# Fitting a minibinder to a Glycomyces glutaredoxin

How do you cover an oily patch on a protein while also satisfying the polar groups around it? That is the problem posed by our target, a glutaredoxin from Glycomyces. At this site, nonpolar side chains from a helix and the neighboring strands lie beside charged residues and a loop with exposed backbone. Whenever we speak of a structure or an effect on binding, we mean something computed, not measured.

Here is the target: MTGITLVTEPCCDSCGRAKEVLHYLSAEFELTVTEITLASDEGRRLATEHAIRTVPGLLLDGVLFSCGEVDEGRLRMTLASIRPIGGGVPALPPADQRR

And here is our starting minibinder, 81 residues long: SMKLFLRLEKKLKRKIPRLLAKVGDEEIEKAFAIIMRIFLRRLRERAKSGASDAELERMYREFVRNLENEFRKIAKKLASQ

Co-folded model of the target and the binder:
């Protein structure tokens, strides 16, 4: 399970393309995608913290991956490099949801 | 344990520059720096949540193997251009 945060703006073509890449990759990797608009307090905070100067800002597990146009190949390589640590099984301990 | 995590972090931070010295490509260096930060964050969280030392060492060894494999693929592509 990889947590992805996408910082976006309205009317952003590259943001739309980034969402398409993430949708496509979600068939191959277990992803949780959270979109945060730059106009929000949290979006502004993330942009300041990570020095996001061009949308979309893409964070993987809280680490800045890219700003601007998302490169599918590089993102795939990154996800593949870190995937065996999570192994297709969530890294979280088994939650006892039956309680 | 956090003690093991700190030791493994130190090992990894020493290993990655040695791998990158063979490439000399800024974009590849940036990619591996990001990959390293993600892995170390995951490893630290597992150590904090009580993962055994054996589990942490397995995670480290598997990551290093995968990293070296990805590096070899990149180096092979660059050499074939």
């Amino acid at each position: 399970m990889t947590g992805i945060t996408l910082v976006t703006e309205p009317c952003c073509d590259s943001c739309g393309r980034a969402k398409e890449v993430l949708h496509y990759l979600s068939a191959e990797f277990e992803l949780t995608v959270t979109e945060i608009t730059l106009a929000s307090d949290e979006g502004r905070r993330l942009a300041t913290e990570h020095a996001i100067r061009t949308v979309p800002g893409l964070l993987l597990d809280g680490v800045l991956f890219s700003c601007g146009e998302v490169d599918e190949g590089r993102l795939r390589m990154t996800l593949a490099s870190i995937r065996p640590i999570g192994g297709g099984v969530p890294a979280l301990p088994p939650a006892d949801q039956r309680r | 344990s956090m003690k093991l995590f700190l030791r493994l972090e130190k090992k990894l931070k020493r290993k990655i520059p040695r791998l990158l010295a063979k490439v000399g490509d800024e974009e590849i260096e940036k990619a591996f720096a990001i990959i390293m930060r993600i892995f170390l964050r995951r490893l630290r969280e597992r150590a904090k949540s009580g993962a055994s030392d054996a589990e942490l060492e397995r995670m480290y060894r598997e990551f290093v193997r995968n990293l070296e494999n990805e590096f070899r693929k990149i180096a092979k592509k660059l050499a074939s251009q």

The binder's second helix lies across the target's strand residues L60, V63 and F65 and its helix residues T78, S81 and I82. The third helix meets the target at M77 and at loop residues P84 and I85. Each candidate makes one substitution in the baseline, meaning the best design so far, and is judged against it.

## The target's loops and strands

We begin in the binder's third helix. With E62N, the binder is expected to bind far more tightly. The glutamate only grazes target P84, whereas the shorter, neutral asparagine hydrogen-bonds to the backbone of target R83 and rests against I85. An amide can donate a hydrogen bond as well as accept one, which plausibly suits an exposed loop.

The surroundings shift too. Binder N66 gains a bond to the same R83 backbone, and binder F32 and F63 meet target M77 and S81, respectively. Binder F39, M59 and F63 all let go of target I85. The benefit may therefore come from the whole rearrangement. We carry E62N forward.

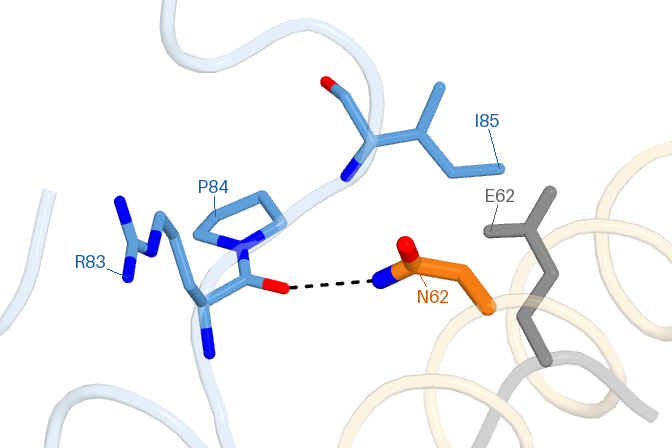
E62N beside target R83, P84 and I85, with the old side chain in gray, the new one in orange and target residues in blue. These views use one predicted model apiece and draw its polar contacts as dashes; a bond that most other predictions lack is treated as absent in the text.

Grafting I34K onto the baseline is predicted to loosen its grip. In the second helix, the isoleucine lies against the aromatic ring of target F65, while lysine only skims target L64 and F65. Binder I35 and F63 pick up contacts with target M77 and I82, but these apparently do not make up for trading a nonpolar contact for a charge. We keep I34.

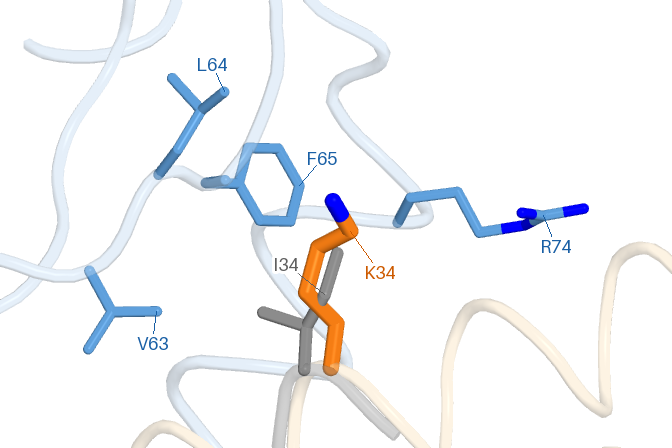
I34K with target V63, L64, F65 and R74.

Now take N66D, in the third helix: probably a far worse binder, according to the prediction. The asparagine sits against target S81 and hydrogen-bonds to the backbone of A80, S81 and R83, where the target's helix gives way to the loop. Aspartate has nearly the same shape but cannot donate to backbone carbonyls, and its charge may repel them. This candidate cannot be placed reliably on the target, so that reasoning rests on the baseline's structure. N66 stays.

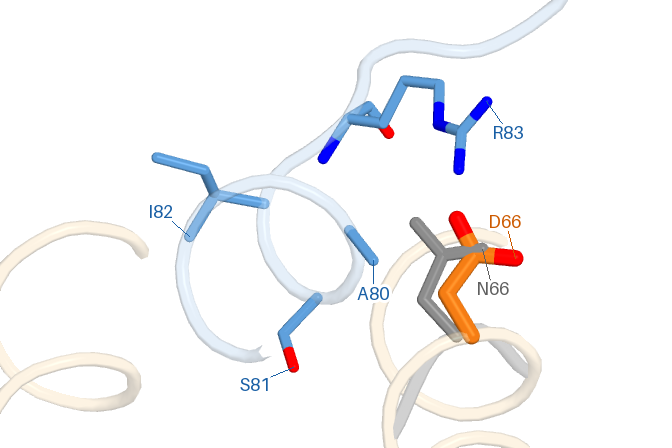
N66D laid onto the earlier design's pose, with target A80, S81, I82 and R83.

In our calculations, R41E is predicted to weaken binding. This second-helix arginine only brushes target D61, G62 and V63 in the baseline, and glutamate makes similarly faint contact with D61 and V63. The contacts explain little, but charge acts at a distance, and a negative side chain near target D61 is a plausible liability. We retain the arginine.

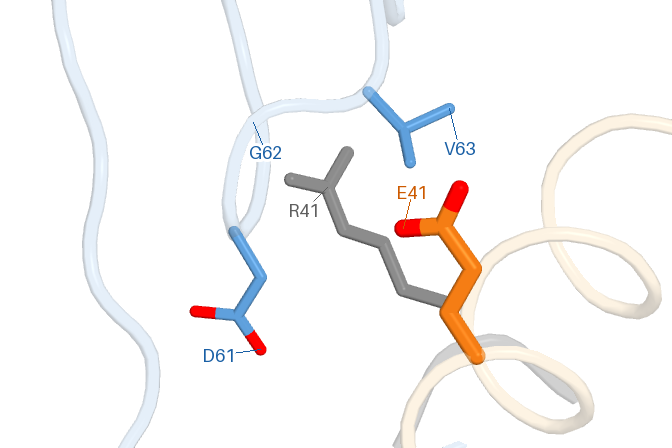
R41E near target D61, G62 and V63.

The binder with R42L, one position along, is a far weaker predicted hit than the baseline. Consider what this arginine does: it forms a salt bridge with target D61, hydrogen-bonds to target T2 and the backbone of I82, and lies against I82 as well. Leucine keeps no lasting contact with the target. Binder I35 gains a contact with target M77, but that seems a poor exchange for a polar network, and the baseline stands.

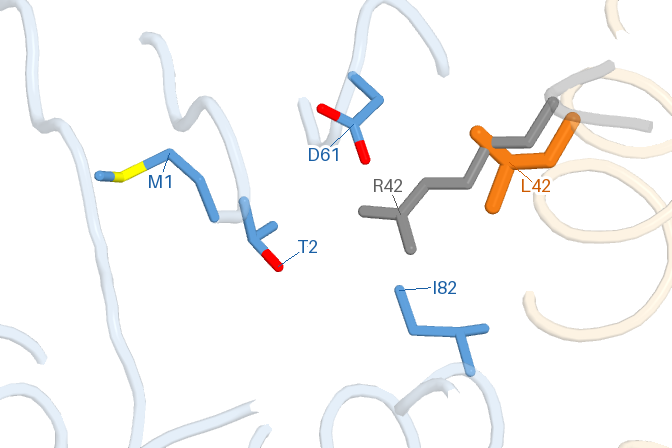
R42L with target M1, T2, D61 and I82.

What about a polar side chain there? With R42H, the binder is expected to bind far less tightly. Histidine does hydrogen-bond to target D61, and it touches D61 and I85. Yet the salt bridge and the links to target T2 and I82 are gone, and binder N62 loses its bond to the target's R83 backbone. Both replacements suggest that this position needs arginine's combination of reach, charge and hydrogen-bond donors, so R42 remains.

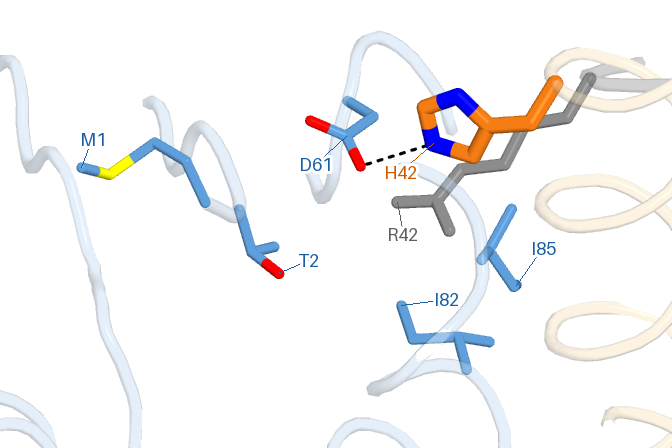
R42H with target M1, T2, D61, I82 and I85.

## The nonpolar patch and its surroundings

Putting I38V into the baseline leaves its predicted grip about the same. This second-helix isoleucine nestles among target L60, V63 and I82, between the strands and the helix. Valine, one carbon smaller, gives up L60 but still reaches V63 and I82. A branched, nonpolar side chain of this size appears to be enough. With no clear gain, we stay with isoleucine.

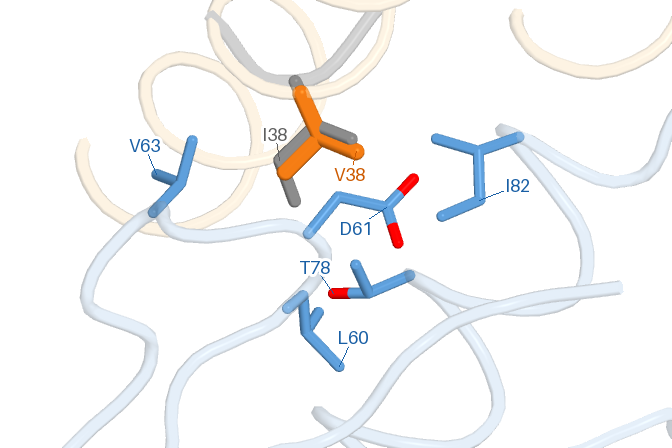
I38V among target L60, D61, V63, T78 and I82.

For M59I, in the third helix, the computed verdict is a binder that is probably much worse. Neither the baseline's methionine nor the isoleucine holds a steady contact with the target, so we look at the neighbors. Binder N62 loses both its bond to the target's R83 backbone and its contact with I85. Binder F39 and R42 now touch I85, and binder N66 shifts its packing from target S81 to P84. A side chain that branches close to the backbone may alter how the target's loop is seated. We keep M59.

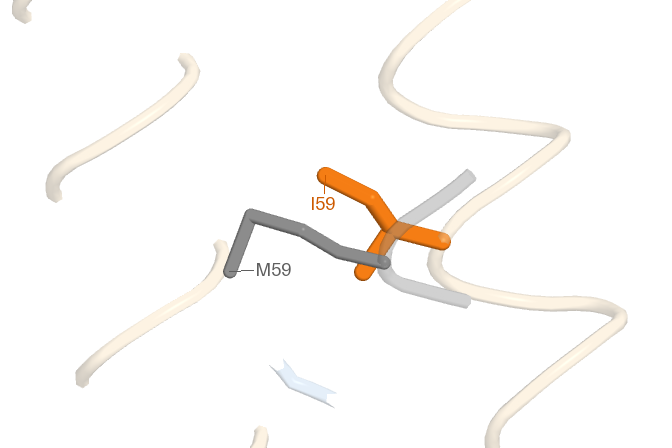
M59I on the binder, with no target residue close enough to be drawn.

Our calculations predict that E27Y, near the start of the second helix, weakens binding greatly. The glutamate is only just in contact with target R74, while tyrosine actually settles against it. Notice that closer contact need not mean a better design. The packing does not explain this result; one possibility is that the lost attraction between glutamate and arginine matters more. E27 stays.

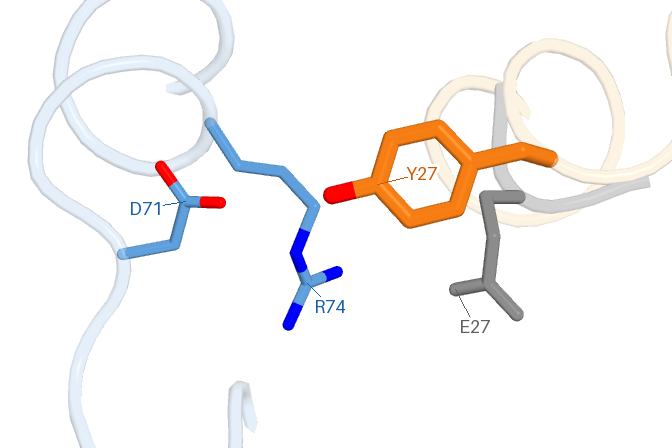
E27Y near target D71 and R74.

The candidate carrying I38T is modelled as a far weaker hit than the baseline. Threonine still meets target I82 but loses both L60 and V63. The comparison with valine is useful, because the two have almost the same shape, with a hydroxyl in threonine replacing a methyl group. Since valine is tolerated, the likely trouble is polarity against a nonpolar patch. The baseline is unchanged.

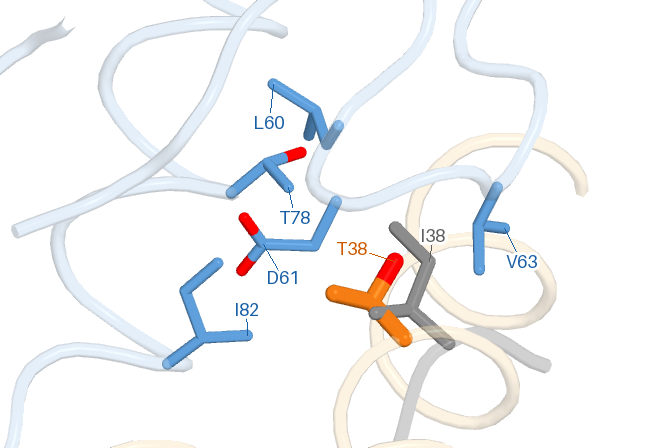
I38T among target L60, D61, V63, T78 and I82.

With L19M, in the first helix, the binder is expected to bind more tightly. Neither leucine nor methionine makes sustained contact with the target, and no contacts change elsewhere, so the interface offers no explanation. Perhaps the flexible methionine helps the binder's own helices fit together, though that is conjecture. L19M joins E62N in the baseline.

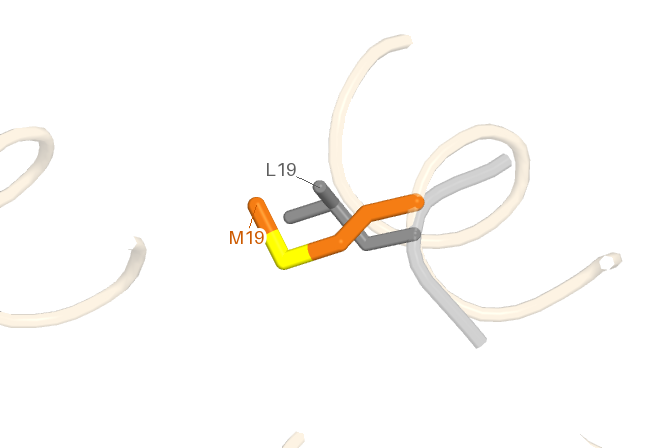
L19M on the binder, with no target residue near enough to be shown.

Grafting M59F onto this new baseline is predicted to loosen its grip sharply. Like methionine, the phenylalanine has no stable partner on the target. Binder I35 gains a contact with target I82, but binder F63 and N66 stop packing against target S81, and binder N62 again loses its bond to the R83 backbone. That last loss is common to both substitutions at position 59, which suggests that methionine indirectly supports the fit against the loop. We leave it in place.

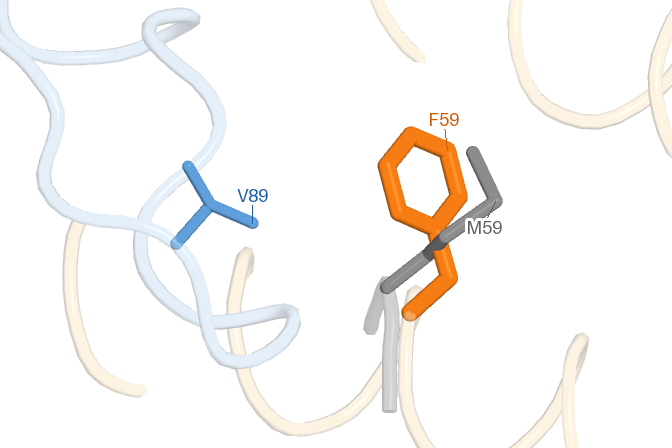
M59F with target V89.

Next is I38K, which the prediction marks as probably a far worse binder. No trustworthy placement on the target emerges, so we cannot say what the lysine touches. We can say that it replaces a side chain that covers target L60, V63 and I82. Burying a charge there would presumably be costly, in keeping with what threonine suggests. We hold on to I38.

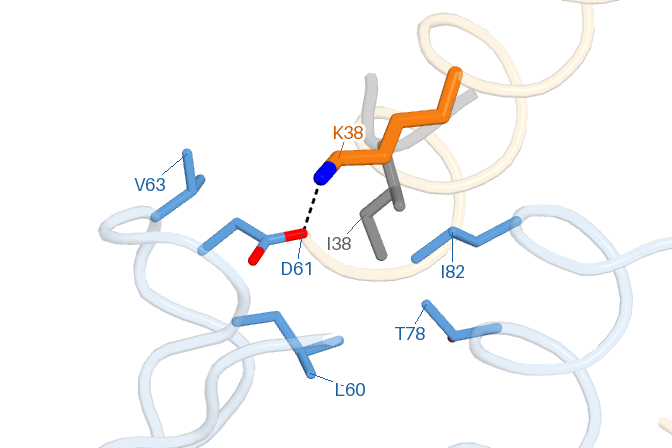
I38K with target L60, D61, V63, T78 and I82.

## Along the target's helix

In our calculations, A31L is predicted to strengthen binding. The small alanine, in the second helix, hardly reaches target R74 and M77. Leucine extends far enough to lie against R74, although binder F32 loses its contact with target M77. Remember that arginine has a hydrocarbon stem beneath its charged tip, which may give leucine a useful surface. Unlike E27Y, this substitution also leaves the nearby glutamate in place. A31L enters the baseline.

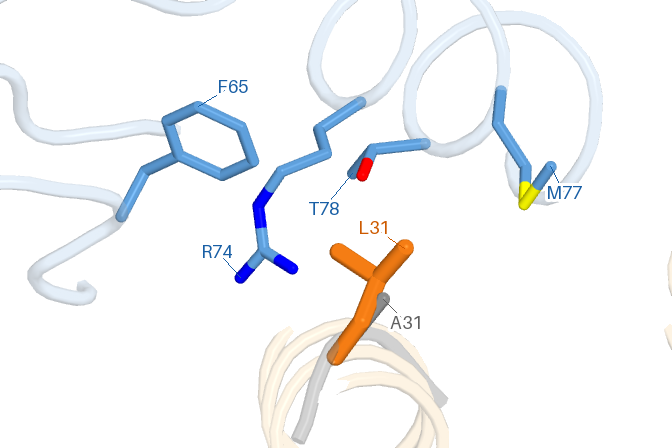
A31L with target F65, R74, M77 and T78.

The binder with I74L comes out as a comparable predicted hit to the baseline. At this third-helix position, isoleucine and leucine both rest on target M77, and the substitution also brings binder F32 back to that residue. A flexible methionine can plausibly accommodate either shape. The extra contact brings no clear advantage, so we keep I74.

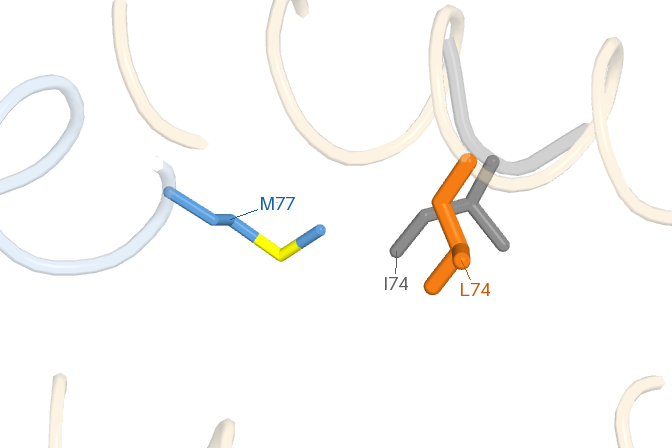
I74L beside target M77.

With E70W, one turn back along the third helix, the binder is expected to bind far less tightly. The glutamate lies against target M77 and A80, whereas tryptophan keeps only M77. Other contacts go too: binder F63 leaves target I82, binder I74 leaves target M77, and binder N66 loses its bond to the target's R83 backbone. The bulky ring may be wedging the helices apart. E70 stays.

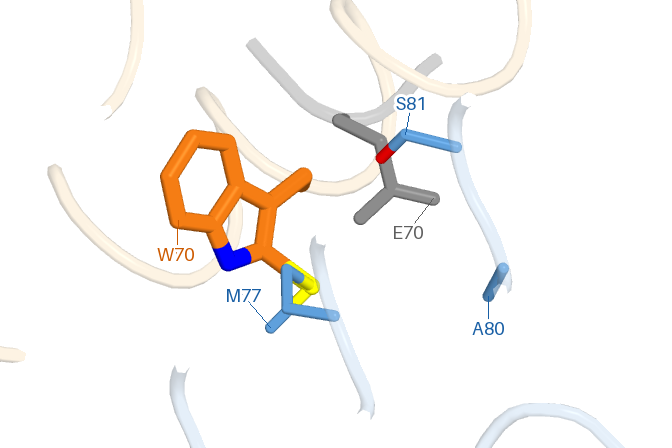
E70W with target M77, A80 and S81.

## The whole interface

The best design in the series combines L19M, A31L and E62N. It is predicted to bind far better than the starting design, and its interface is modelled with confidence.

Here is its sequence: SMKLFLRLEKKLKRKIPRMLAKVGDEEIEKLFAIIMRIFLRRLRERAKSGASDAELERMYRNFVRNLENEFRKIAKKLASQ

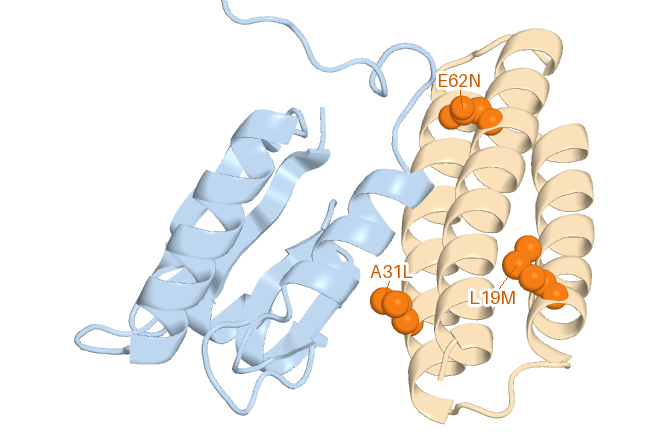
The whole final complex, with the target in pale blue, the binder in pale orange and the side chains changed by L19M, A31L and E62N as orange spheres.

So what does this target want? Along the binder's second helix, the predictions favor nonpolar side chains: isoleucine or valine at 38 for the patch around target V63 and I82, I34 for target F65, and L31 for target R74. Binder I35 adds packing against target T78 and S81, though no candidate tests it. At the polar rim, they favor a long, positive R42 to link target T2, D61 and I82, with arginine over glutamate at 41.

Along the third helix, they favor the neutral amides N62 and N66 for the target's exposed backbone, and isoleucine or leucine at 74 for target M77. They also prefer methionine at binder positions 19 and 59, even without steady target contact.

The things to avoid, by these predictions, are polar or charged groups on the nonpolar patch, negative charge at binder positions 41, 62 or 66, a shorter side chain at 42, and aromatic bulk in place of binder E27, M59 or E70.